The target was a MerR family transcriptional regulator from Calditrichota, possibly a single domain of the full protein. The binding site was a largely helical surface with adjoining loops, and the binder was a nanobody (VHH).

Target sequence: METERQNYFTITEAANRLAISKDLVDKFIKRGWIIPVEEGKRRKLTPYALRRLNQIVALYEQSCSFEKIENYLNH

Starting nanobody: QVQLVESGGGLVQPGGSLRLSCAASGFTVSNAGLAWFRQAPGKEREGVSWLRSGGDIATYVDSVKDRFTISRHNANNTVYLQMNMLKPEDTAIYYCAARFPKSKKNPGPGRTYWGQGTQVTVSS

In silico complex, binder last:
Amino acid sequence: METERQNYFTITEAANRLAISKDLVDKFIKRGWIIPVEEGKRRKLTPYALRRLNQIVALYEQSCSFEKIENYLNH
Amino acid sequence: QVQLVESGGGLVQPGGSLRLSCAASGFTVSNAGLAWFRQAPGKEREGVSWLRSGGDIATYVDSVKDRFTISRHNANNTVYLQMNMLKPEDTAIYYCAARFPKSKKNPGPGRTYWGQGTQVTVSS
């Protein structure tokens, strides 16, 4: 019998999956660009949040300023 | 086809040095975000160093600062990790990773690629 699990990601798992630092993920959370959920008193990312993180990281990798990233996200 | 191939691992005594190489094909390393990760036995994979796409800004986890140096060599399409003053706790499989900066057209489904890893063992 398979145990049902939610596919939420810890901040470490998300950073590992995208090959970025945890510090970068934390910066995006502090700016409100990524909204974590609480699971057992830990902050985790939903699959939607991970997809959004992936988009933000792609802009960051192009050396976009945080202002340019913010403008992209508000479209 | 994208490939990342690590080499340069091996057995080294504490205090020694190794230089890891990551040969890339199927993309240009100057156009990618680059990273080294490691996984010690019984632990989850953790980041070690990162090099931002299009720039020379390198970042490191605190445990390797001043000992490890990540670099990019565009002429041979290779990423390096120079590891000095090695400690037994640096023993791990080291993985090279790359992210492509093609987000202007497809920002959501970014692709991350990983090498197969190279073993570094630091012991007396």
């Amino acid at each position: 019998m398979e145990t049902e699990r939610q596919n939420y990601f810890t901040i470490t798992e998300a950073a590992n999956r995208l090959a970025i630092s945890k510090d970068l993920v934390d910066k995006f959370i502090k700016r409100g660009w990524i909204i974590p959920v609480e699971e057992g008193k830990r902050r985790k990312l939903t699959p939607y949040a991970l997809r959004r993180l992936n988009q933000i990281v792609a802009l960051y990798e192009q050396s976009c300023s945080f202002e340019k990233i913010e403008n992209y996200l508000n479209h | 086809q994208v490939q990342l191939v690590e080499s340069g691992g091996g057995l080294v005594q504490p205090g020694g040095s190794l230089r890891l190489s990551c040969a890339a094909s199927g993309f240009t390393v100057s156009n990618a975000g680059l990273a080294w990760f490691r996984q010690a036995p019984g632990k989850e994979r953790e980041g070690v160093s990162w090099l931002r796409s299009g720039g020379d800004i390198a970042t490191y986890v605190d445990s390797v600062k001043d000992r490890f140096t990540i670099s990019r060599h565009n002429a041979n399409n290779t990423v390096y990790l120079q590891m000095n003053m090695l400690k037994p706790e640096d023993t791990a499989i080291y993985y090279c990773a790359a992210r492509f900066p093609k987000s202007k057209k497809n920002p959501g489904p970014g692709r991350t690629y990983w090498g197969q890893g190279t073993q570094v063992t630091v012991s007396s």

All structures and outcomes here were computed rather than measured, with each binding verdict resting on how a predicted interface scored. Residues are numbered sequentially along each chain, without an antibody numbering scheme.

At the start, the nanobody's framework residues Phe37, Arg45 and Trp114 lay against target Asn16 and Ala19. CDR2 reached target Ala19 to Ser21, Tyr60 and Glu61, while CDR3 met target Leu18, Asn54 and Val57. Each variant was built on, and compared with, the best design so far, called the template. All mutations refer to the binder.

## Variant 1: Position 97

The mutation p.Ala97Met lengthened a CDR3 side chain that only grazed target Ala19. The variant ranked far worse and was discarded. No reliable complex could be modelled, perhaps because methionine needed more room than this position offered.

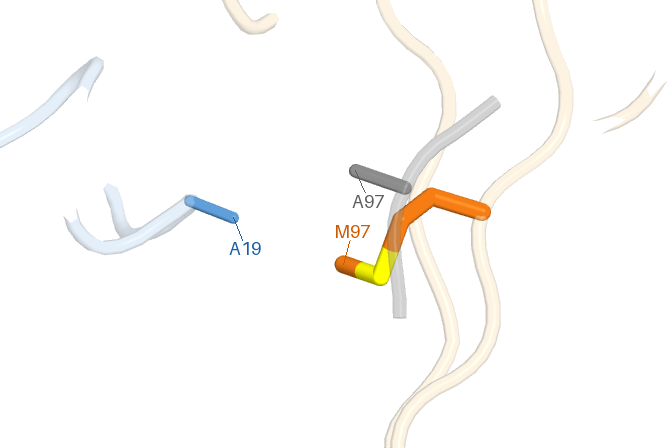
The p.Ala97Met mutation near target Ala19, with the old side chain in gray, the new one in orange and target residues in blue. Throughout, dashed lines are the polar contacts of just the one model drawn; the text counts only contacts that most of the models share.

## Variant 2: Two glycines

In p.Gly55His/p.Gly108Tyr, aromatic residues replaced glycines in CDR2 and CDR3, neither of which consistently touched the target. The pair was predicted to boost binding and became the template. His55 brushed target Ser63, Tyr108 found no stable partner, and binder Arg45 now packed against target Asn16. These modest changes did not clearly explain the gain or show which mutation produced it.

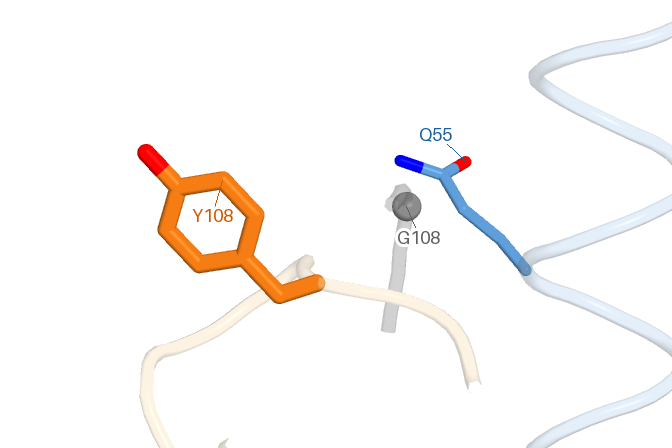
The p.Gly108Tyr mutation with target Gln55.

## Variant 3: Along CDR3

Of the residues changed in p.Pro107Asn/p.Pro109Asp/p.Arg111Lys, only Pro109 reached the target, lightly touching its Asn54. The variant ranked about level with the template, which was retained. Asp109 made the same glancing contact and the other two made no lasting ones, consistent with an essentially unaltered interface.

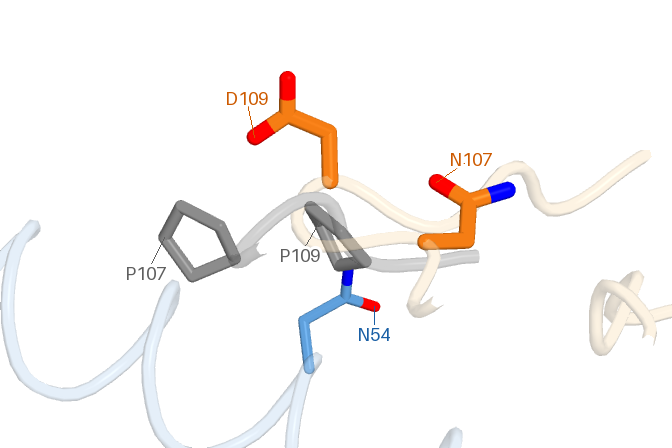
The p.Pro107Asn and p.Pro109Asp mutations with target Asn54, the old binder superimposed on the new pose.

## Variant 4: Positions 52, 54 and 109

The next combination was p.Arg52Phe/p.Gly54Arg/p.Pro109Asp. In CDR2, Arg52 had packed against target Tyr60 and hydrogen-bonded to its backbone, whereas Gly54 had no regular partner. Pro109 had skimmed target Asn54. The variant was superior by the score, and all three mutations were carried forward.

Phe52 lay against target Leu24 and Tyr60, binder Arg54 rested on target Gln62, and Asp109 stayed marginal. Binder His55 and Tyr108 also settled onto target Cys64 and Leu59, respectively, although Arg45 lost its packing on target Asn16. An aromatic ring plausibly suited the hydrophobic Leu24 and Tyr60 surface, but its contribution was not isolated.

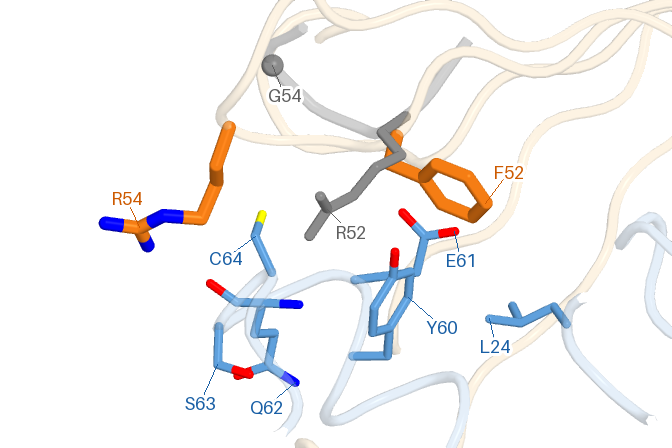
The p.Arg52Phe and p.Gly54Arg mutations with target Leu24 and Tyr60 to Cys64.

## Variant 5: Positions 52, 99 and 107

The mutations p.Phe52Val/p.Arg99Pro/p.Pro107Ala altered both loops. Phe52 had covered target Leu24 and Tyr60, and the Pro107 backbone had hydrogen-bonded to target Gln62. Arg99 had packed on target Leu18 and Val57 while hydrogen-bonding to Asn54 and the Leu18 backbone. The calculation strongly disfavored the variant, and the template stood. No credible pose emerged. Valine offers less surface than phenylalanine, and proline cannot donate hydrogen bonds, so several losses may have combined.

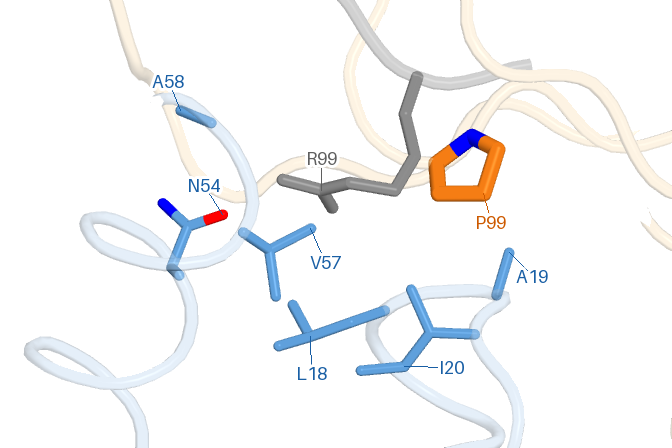
The p.Arg99Pro mutation superimposed on the earlier pose, with target Leu18 to Ile20, Asn54, Val57 and Ala58.

## Variant 6: Position 33

In CDR1, p.Gly33Ala added a methyl group where glycine had scarcely reached target Glu61. The variant ranked higher and became the template. Ala33 packed against Glu61, as did binder Arg99, which gave up its contact with target Val57. Binder Arg45 gained a hydrogen bond to target Asn16, and Thr112 gained one to the target Arg17 backbone. The methyl probably filled a small gap and helped seat the surrounding residues.

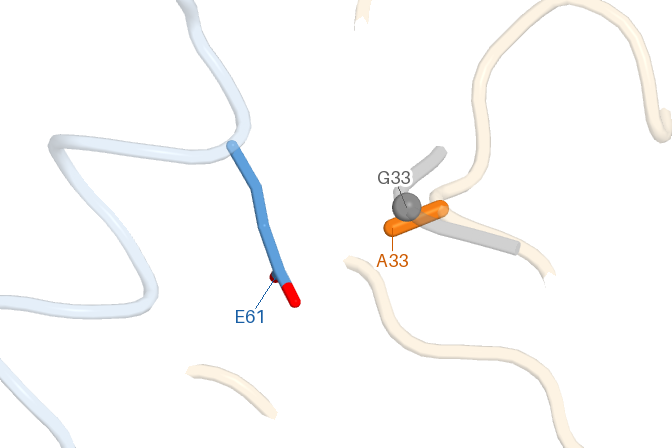
The p.Gly33Ala mutation with target Glu61.

## Variant 7: Positions 53, 99 and 108

Before p.Ser53Gln/p.Arg99Trp/p.Tyr108Ile, Ser53 in CDR2 had just touched target Glu61, and Tyr108 had spread across target Gln55, Leu59 and Tyr72. Arg99 had contacted target Leu18 and Asn54 and formed a salt bridge with Glu61. The variant ranked much lower and was set aside. Its docking was too uncertain to interpret, although tryptophan could not have preserved the salt bridge, and isoleucine lacks tyrosine's broad face.

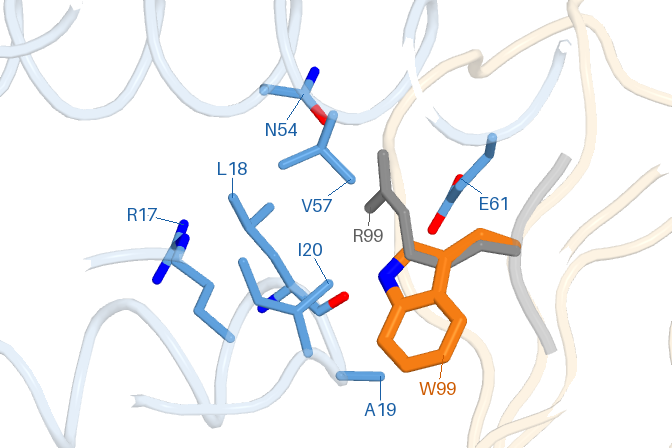
The p.Arg99Trp mutation superimposed on the earlier pose, with target Arg17 to Ile20, Asn54, Val57 and Glu61.

## Variant 8: Position 107

The mutation p.Pro107Ile changed a CDR3 residue whose backbone hydrogen-bonded to target Gln62. Predicted binding was essentially unchanged, so proline stayed. Ile107 kept the bond and added packing against Gln62, suggesting that side-chain identity mattered little here.

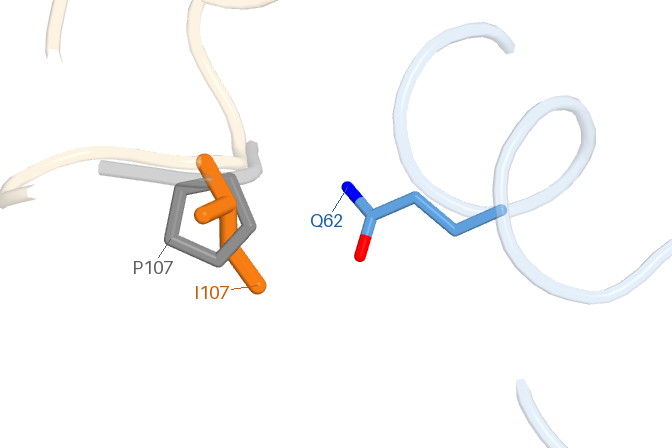
The p.Pro107Ile mutation with target Gln62.

## Variant 9: Positions 54, 109 and 112

In p.Arg54Asn/p.Asp109Gly/p.Thr112Ser, each side chain became smaller. Binder Arg54 had grazed target Gln62, Asp109 had hydrogen-bonded to target Asn54, and Thr112 had bonded to the target Arg17 backbone. The variant was markedly inferior by the score and was not kept.

The binder's new Asn54 bonded to the target Glu61 backbone and Ser112 preserved the Arg17 bond, but Gly109 lost contact. Hydrogen bonds also vanished from binder Arg45 to target Asn16, from Trp50 to Ala19, and from Pro107 to Gln62. Such scattered losses suggested a shift of the whole interface, possibly because glycine loosened CDR3.

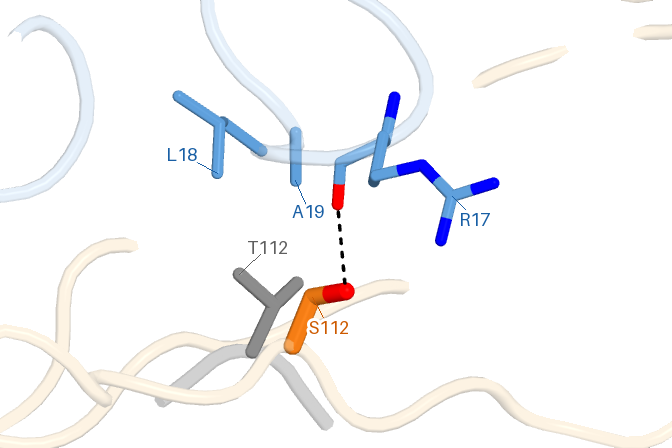
The p.Thr112Ser mutation with target Arg17, Leu18 and Ala19.

## Variant 10: Position 109

The mutation p.Asp109Glu extended the acidic side chain that hydrogen-bonded to target Asn54. The calculation had no clear preference, and aspartate was retained. Glu109 merely brushed target Asn54 and Ala58. Binder Arg99 stopped packing on target Leu18, and Thr112 lost its bond to target Arg17. These interactions, like the Asp109 hydrogen bond, therefore appeared dispensable.

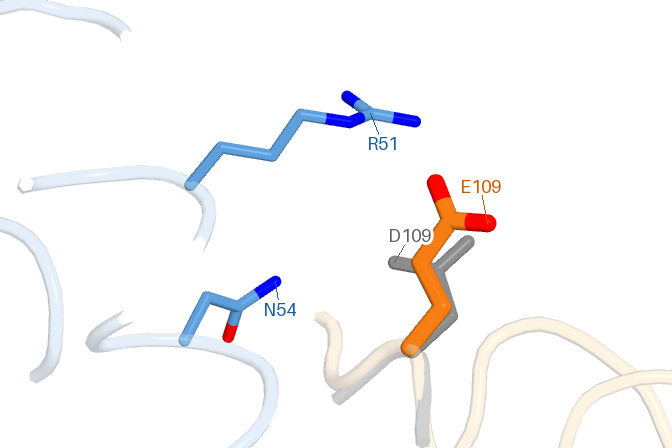
The p.Asp109Glu mutation with target Arg51 and Asn54.

## Variant 11: Amides at 53 and 99

With p.Ser53Gln/p.Arg99Asn, amides replaced the serine that skimmed target Glu61 and the arginine that linked target Leu18, Asn54 and Glu61. The pair was predicted to diminish binding sharply and was dropped. The model gave no dependable arrangement of the chains. Asparagine is polar but was probably too short to span these partners, and it carries no charge. Gln53 may also have contributed.

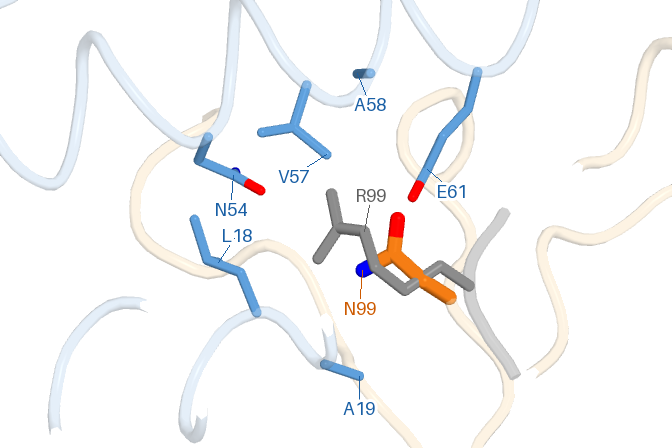
The p.Arg99Asn mutation superimposed on the earlier pose, with target Leu18, Ala19, Asn54, Val57, Ala58 and Glu61.

## Variant 12: Rings at 53 and 99

The mutations p.Ser53His/p.Arg99Phe put rings at the same positions, in place of serine's light touch on target Glu61 and arginine's salt bridge, hydrogen bonding and packing. This variant ranked far worse, leaving the template unchanged. Its pose was unresolved. Phenylalanine could offer no polar group to target Asn54 or Glu61, though crowding by His53 remained another possible cause.

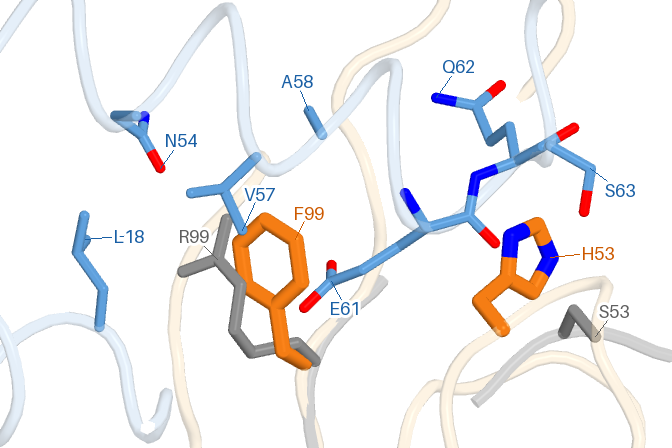
The p.Arg99Phe and p.Ser53His mutations superimposed on the earlier pose, with target Leu18, Asn54, Val57, Ala58 and Glu61 to Ser63.

## Variant 13: Position 52

The mutation p.Phe52Tyr added a hydroxyl to the ring that by now packed on target Tyr60 and Glu61. The two designs were comparable by the score, and phenylalanine remained. Tyr52 kept those contacts and also reached target Cys64. The shared ring apparently did the useful work.

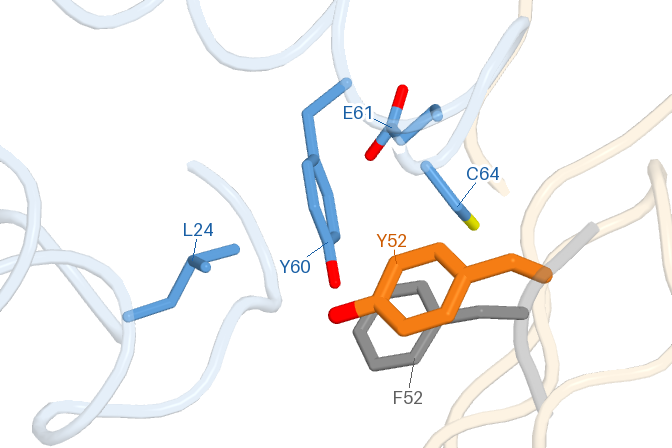
The p.Phe52Tyr mutation with target Leu24, Tyr60, Glu61 and Cys64.

## Variant 14: Position 99

On its own, p.Arg99Val exchanged the residue contacting target Leu18, Asn54 and Glu61 for a short, branched hydrophobe. It was heavily disfavored by the calculation and was not adopted. No trustworthy complex was obtained. With no accompanying mutation, the effect belonged to position 99, supporting the inference that this site needed arginine's reach and polar end.

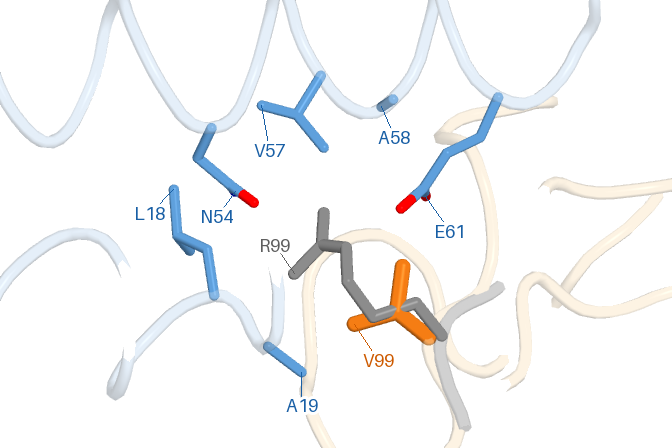
The p.Arg99Val mutation superimposed on the earlier pose, with target Leu18, Ala19, Asn54, Val57, Ala58 and Glu61.

## Variant 15: Position 110

In CDR3, p.Gly110Ala replaced a glycine whose backbone hydrogen-bonded to target Asn54. The mutation was predicted to boost binding and joined the template. Ala110 kept that bond. Elsewhere, binder His55 bonded to the target Gln62 backbone and packed on Ser63, while Arg45 regained packing on target Asn16 and Thr112 lost its bond to target Arg17. Alanine restricts the backbone more than glycine does, so it may have steadied the loop.

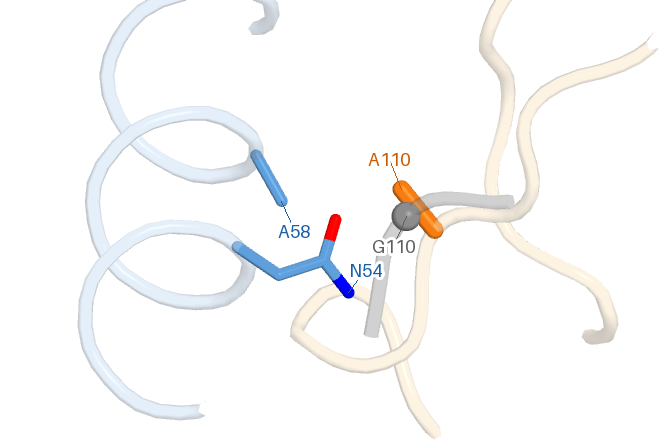
The p.Gly110Ala mutation with target Asn54 and Ala58.

## Variant 16: Positions 57 and 112

The pair p.Ile57Pro/p.Thr112Trp changed a CDR2 residue packed against target Cys64 and a CDR3 residue lying loosely along target Arg17 to Ala19. It ranked far lower and was abandoned. The prediction did not settle on a convincing pose. Proline may have distorted CDR2, or tryptophan may have been too bulky beside the target backbone.

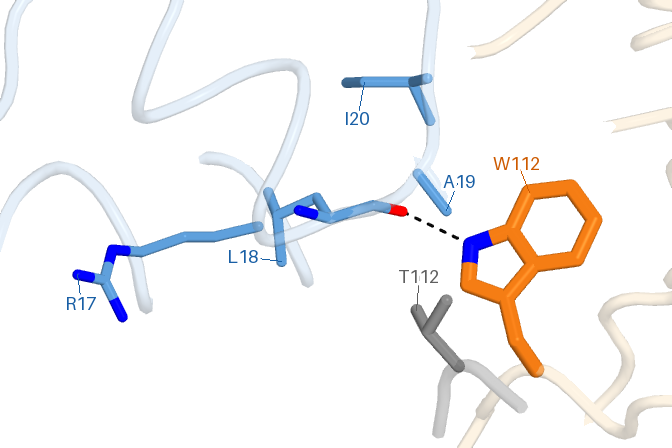
The p.Thr112Trp mutation with target Arg17 to Ile20.

## Variant 17: Positions 50, 99 and 112

In p.Trp50Gln/p.Arg99Leu/p.Thr112Ile, the original Trp50 of CDR2 had packed on target Ile20 and Ser21 and hydrogen-bonded to the Ala19 backbone. Arg99 had tied together target Leu18, Asn54 and Glu61, while Thr112 had grazed target Arg17 to Ala19. The variant was greatly inferior by the score, so the template stayed. No reliable pose was found. Losing arginine might have sufficed, which left the separate effects of Gln50 and Ile112 unknown.

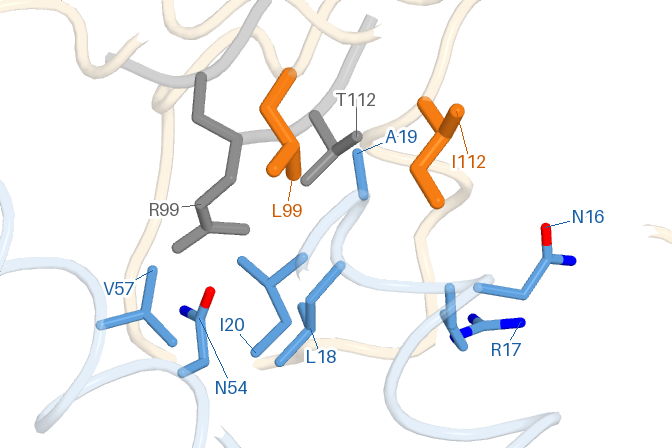
The p.Arg99Leu and p.Thr112Ile mutations with target Asn16 to Ile20, Asn54 and Val57.

## Variant 18: Positions 57 and 99

Both mutations in p.Ile57Leu/p.Arg99Lys were conservative. Ile57 had rested on target Cys64. Arg99 had hydrogen-bonded to target Asn54 and the Leu18 backbone, besides packing and pairing with Glu61. The variant was predicted to diminish binding greatly and was rejected.

Lys99 preserved the salt bridge and the Leu18 bond, but neither the Asn54 bond nor the Glu61 packing. Leu57 lost contact with the target, and binder Arg45 no longer packed on target Asn16. Charge alone seemed insufficient, as arginine's flat guanidinium group can engage more partners than lysine's amine. The mutation at 57 could nevertheless have shared the blame.

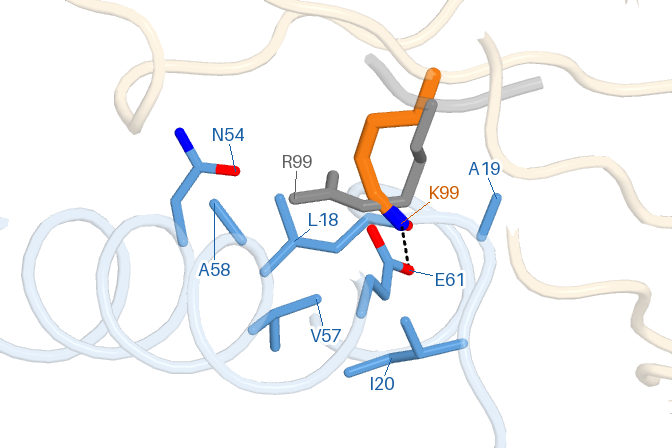
The p.Arg99Lys mutation with target Leu18 to Ile20, Asn54, Val57, Ala58 and Glu61.

## Variant 19: Glycine at 97

The mutation p.Ala97Gly removed the methyl group that lightly touched target Ala19. The variant ranked worse, and alanine was kept. Gly97 made no consistent contact, and binder Arg45 lost a hydrogen bond and its packing with target Asn16. Together with the methionine result, this suggested a snug space that alanine filled without crowding.

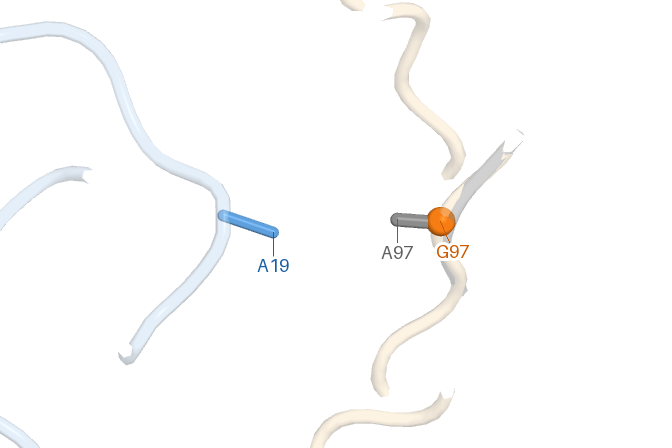
The p.Ala97Gly mutation with target Ala19.

## The resulting design and its interface

The best design was variant 15, carrying p.Gly33Ala/p.Arg52Phe/p.Gly54Arg/p.Gly55His/p.Gly108Tyr/p.Pro109Asp/p.Gly110Ala. It ranked far better than the starting nanobody, and its interface was predicted with confidence.

Final nanobody: QVQLVESGGGLVQPGGSLRLSCAASGFTVSNAALAWFRQAPGKEREGVSWLFSRHDIATYVDSVKDRFTISRHNANNTVYLQMNMLKPEDTAIYYCAARFPKSKKNPYDARTYWGQGTQVTVSS

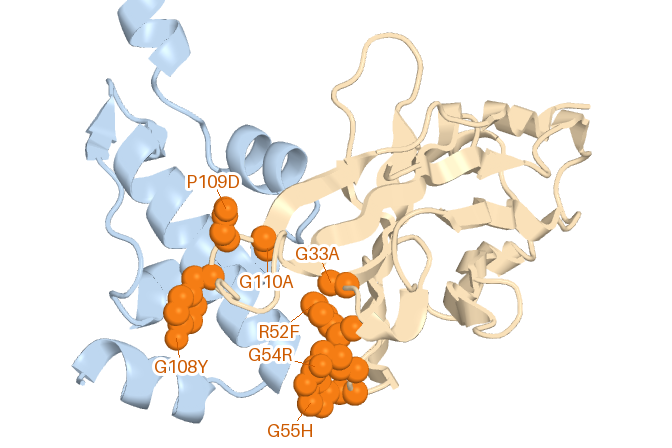
The final complex, with the target in pale blue, the binder in pale orange and side chains that differ from the start as orange spheres.

Above all, the predictions favored arginine at binder position 99, bridging target Leu18, Asn54 and Glu61. Every variant that replaced it ranked far lower, although only valine was tested alone. On one side, binder Phe37, Arg45, Trp50 and Trp114 held target Asn16 and Ala19 to Ser21 through aromatic packing and hydrogen bonds. On the other, the calculations favored designs with phenylalanine or tyrosine at 52 against target Tyr60, His55 and Ile57 beside target Cys64, and Tyr108 over target Leu59 and Tyr72. Most of these residues were never tested individually.

Alanine was preferred to glycine at binder positions 33, 97 and 110, where a methyl group probably filled a gap or steadied a loop. Positions 107, 109 and 111 tolerated some substitutions without gain. The predictions argued against replacing Arg99, against either bulk or glycine at 97 and, less certainly because the mutations were combined, against larger residues at 53 and 112 or changes to Ile57.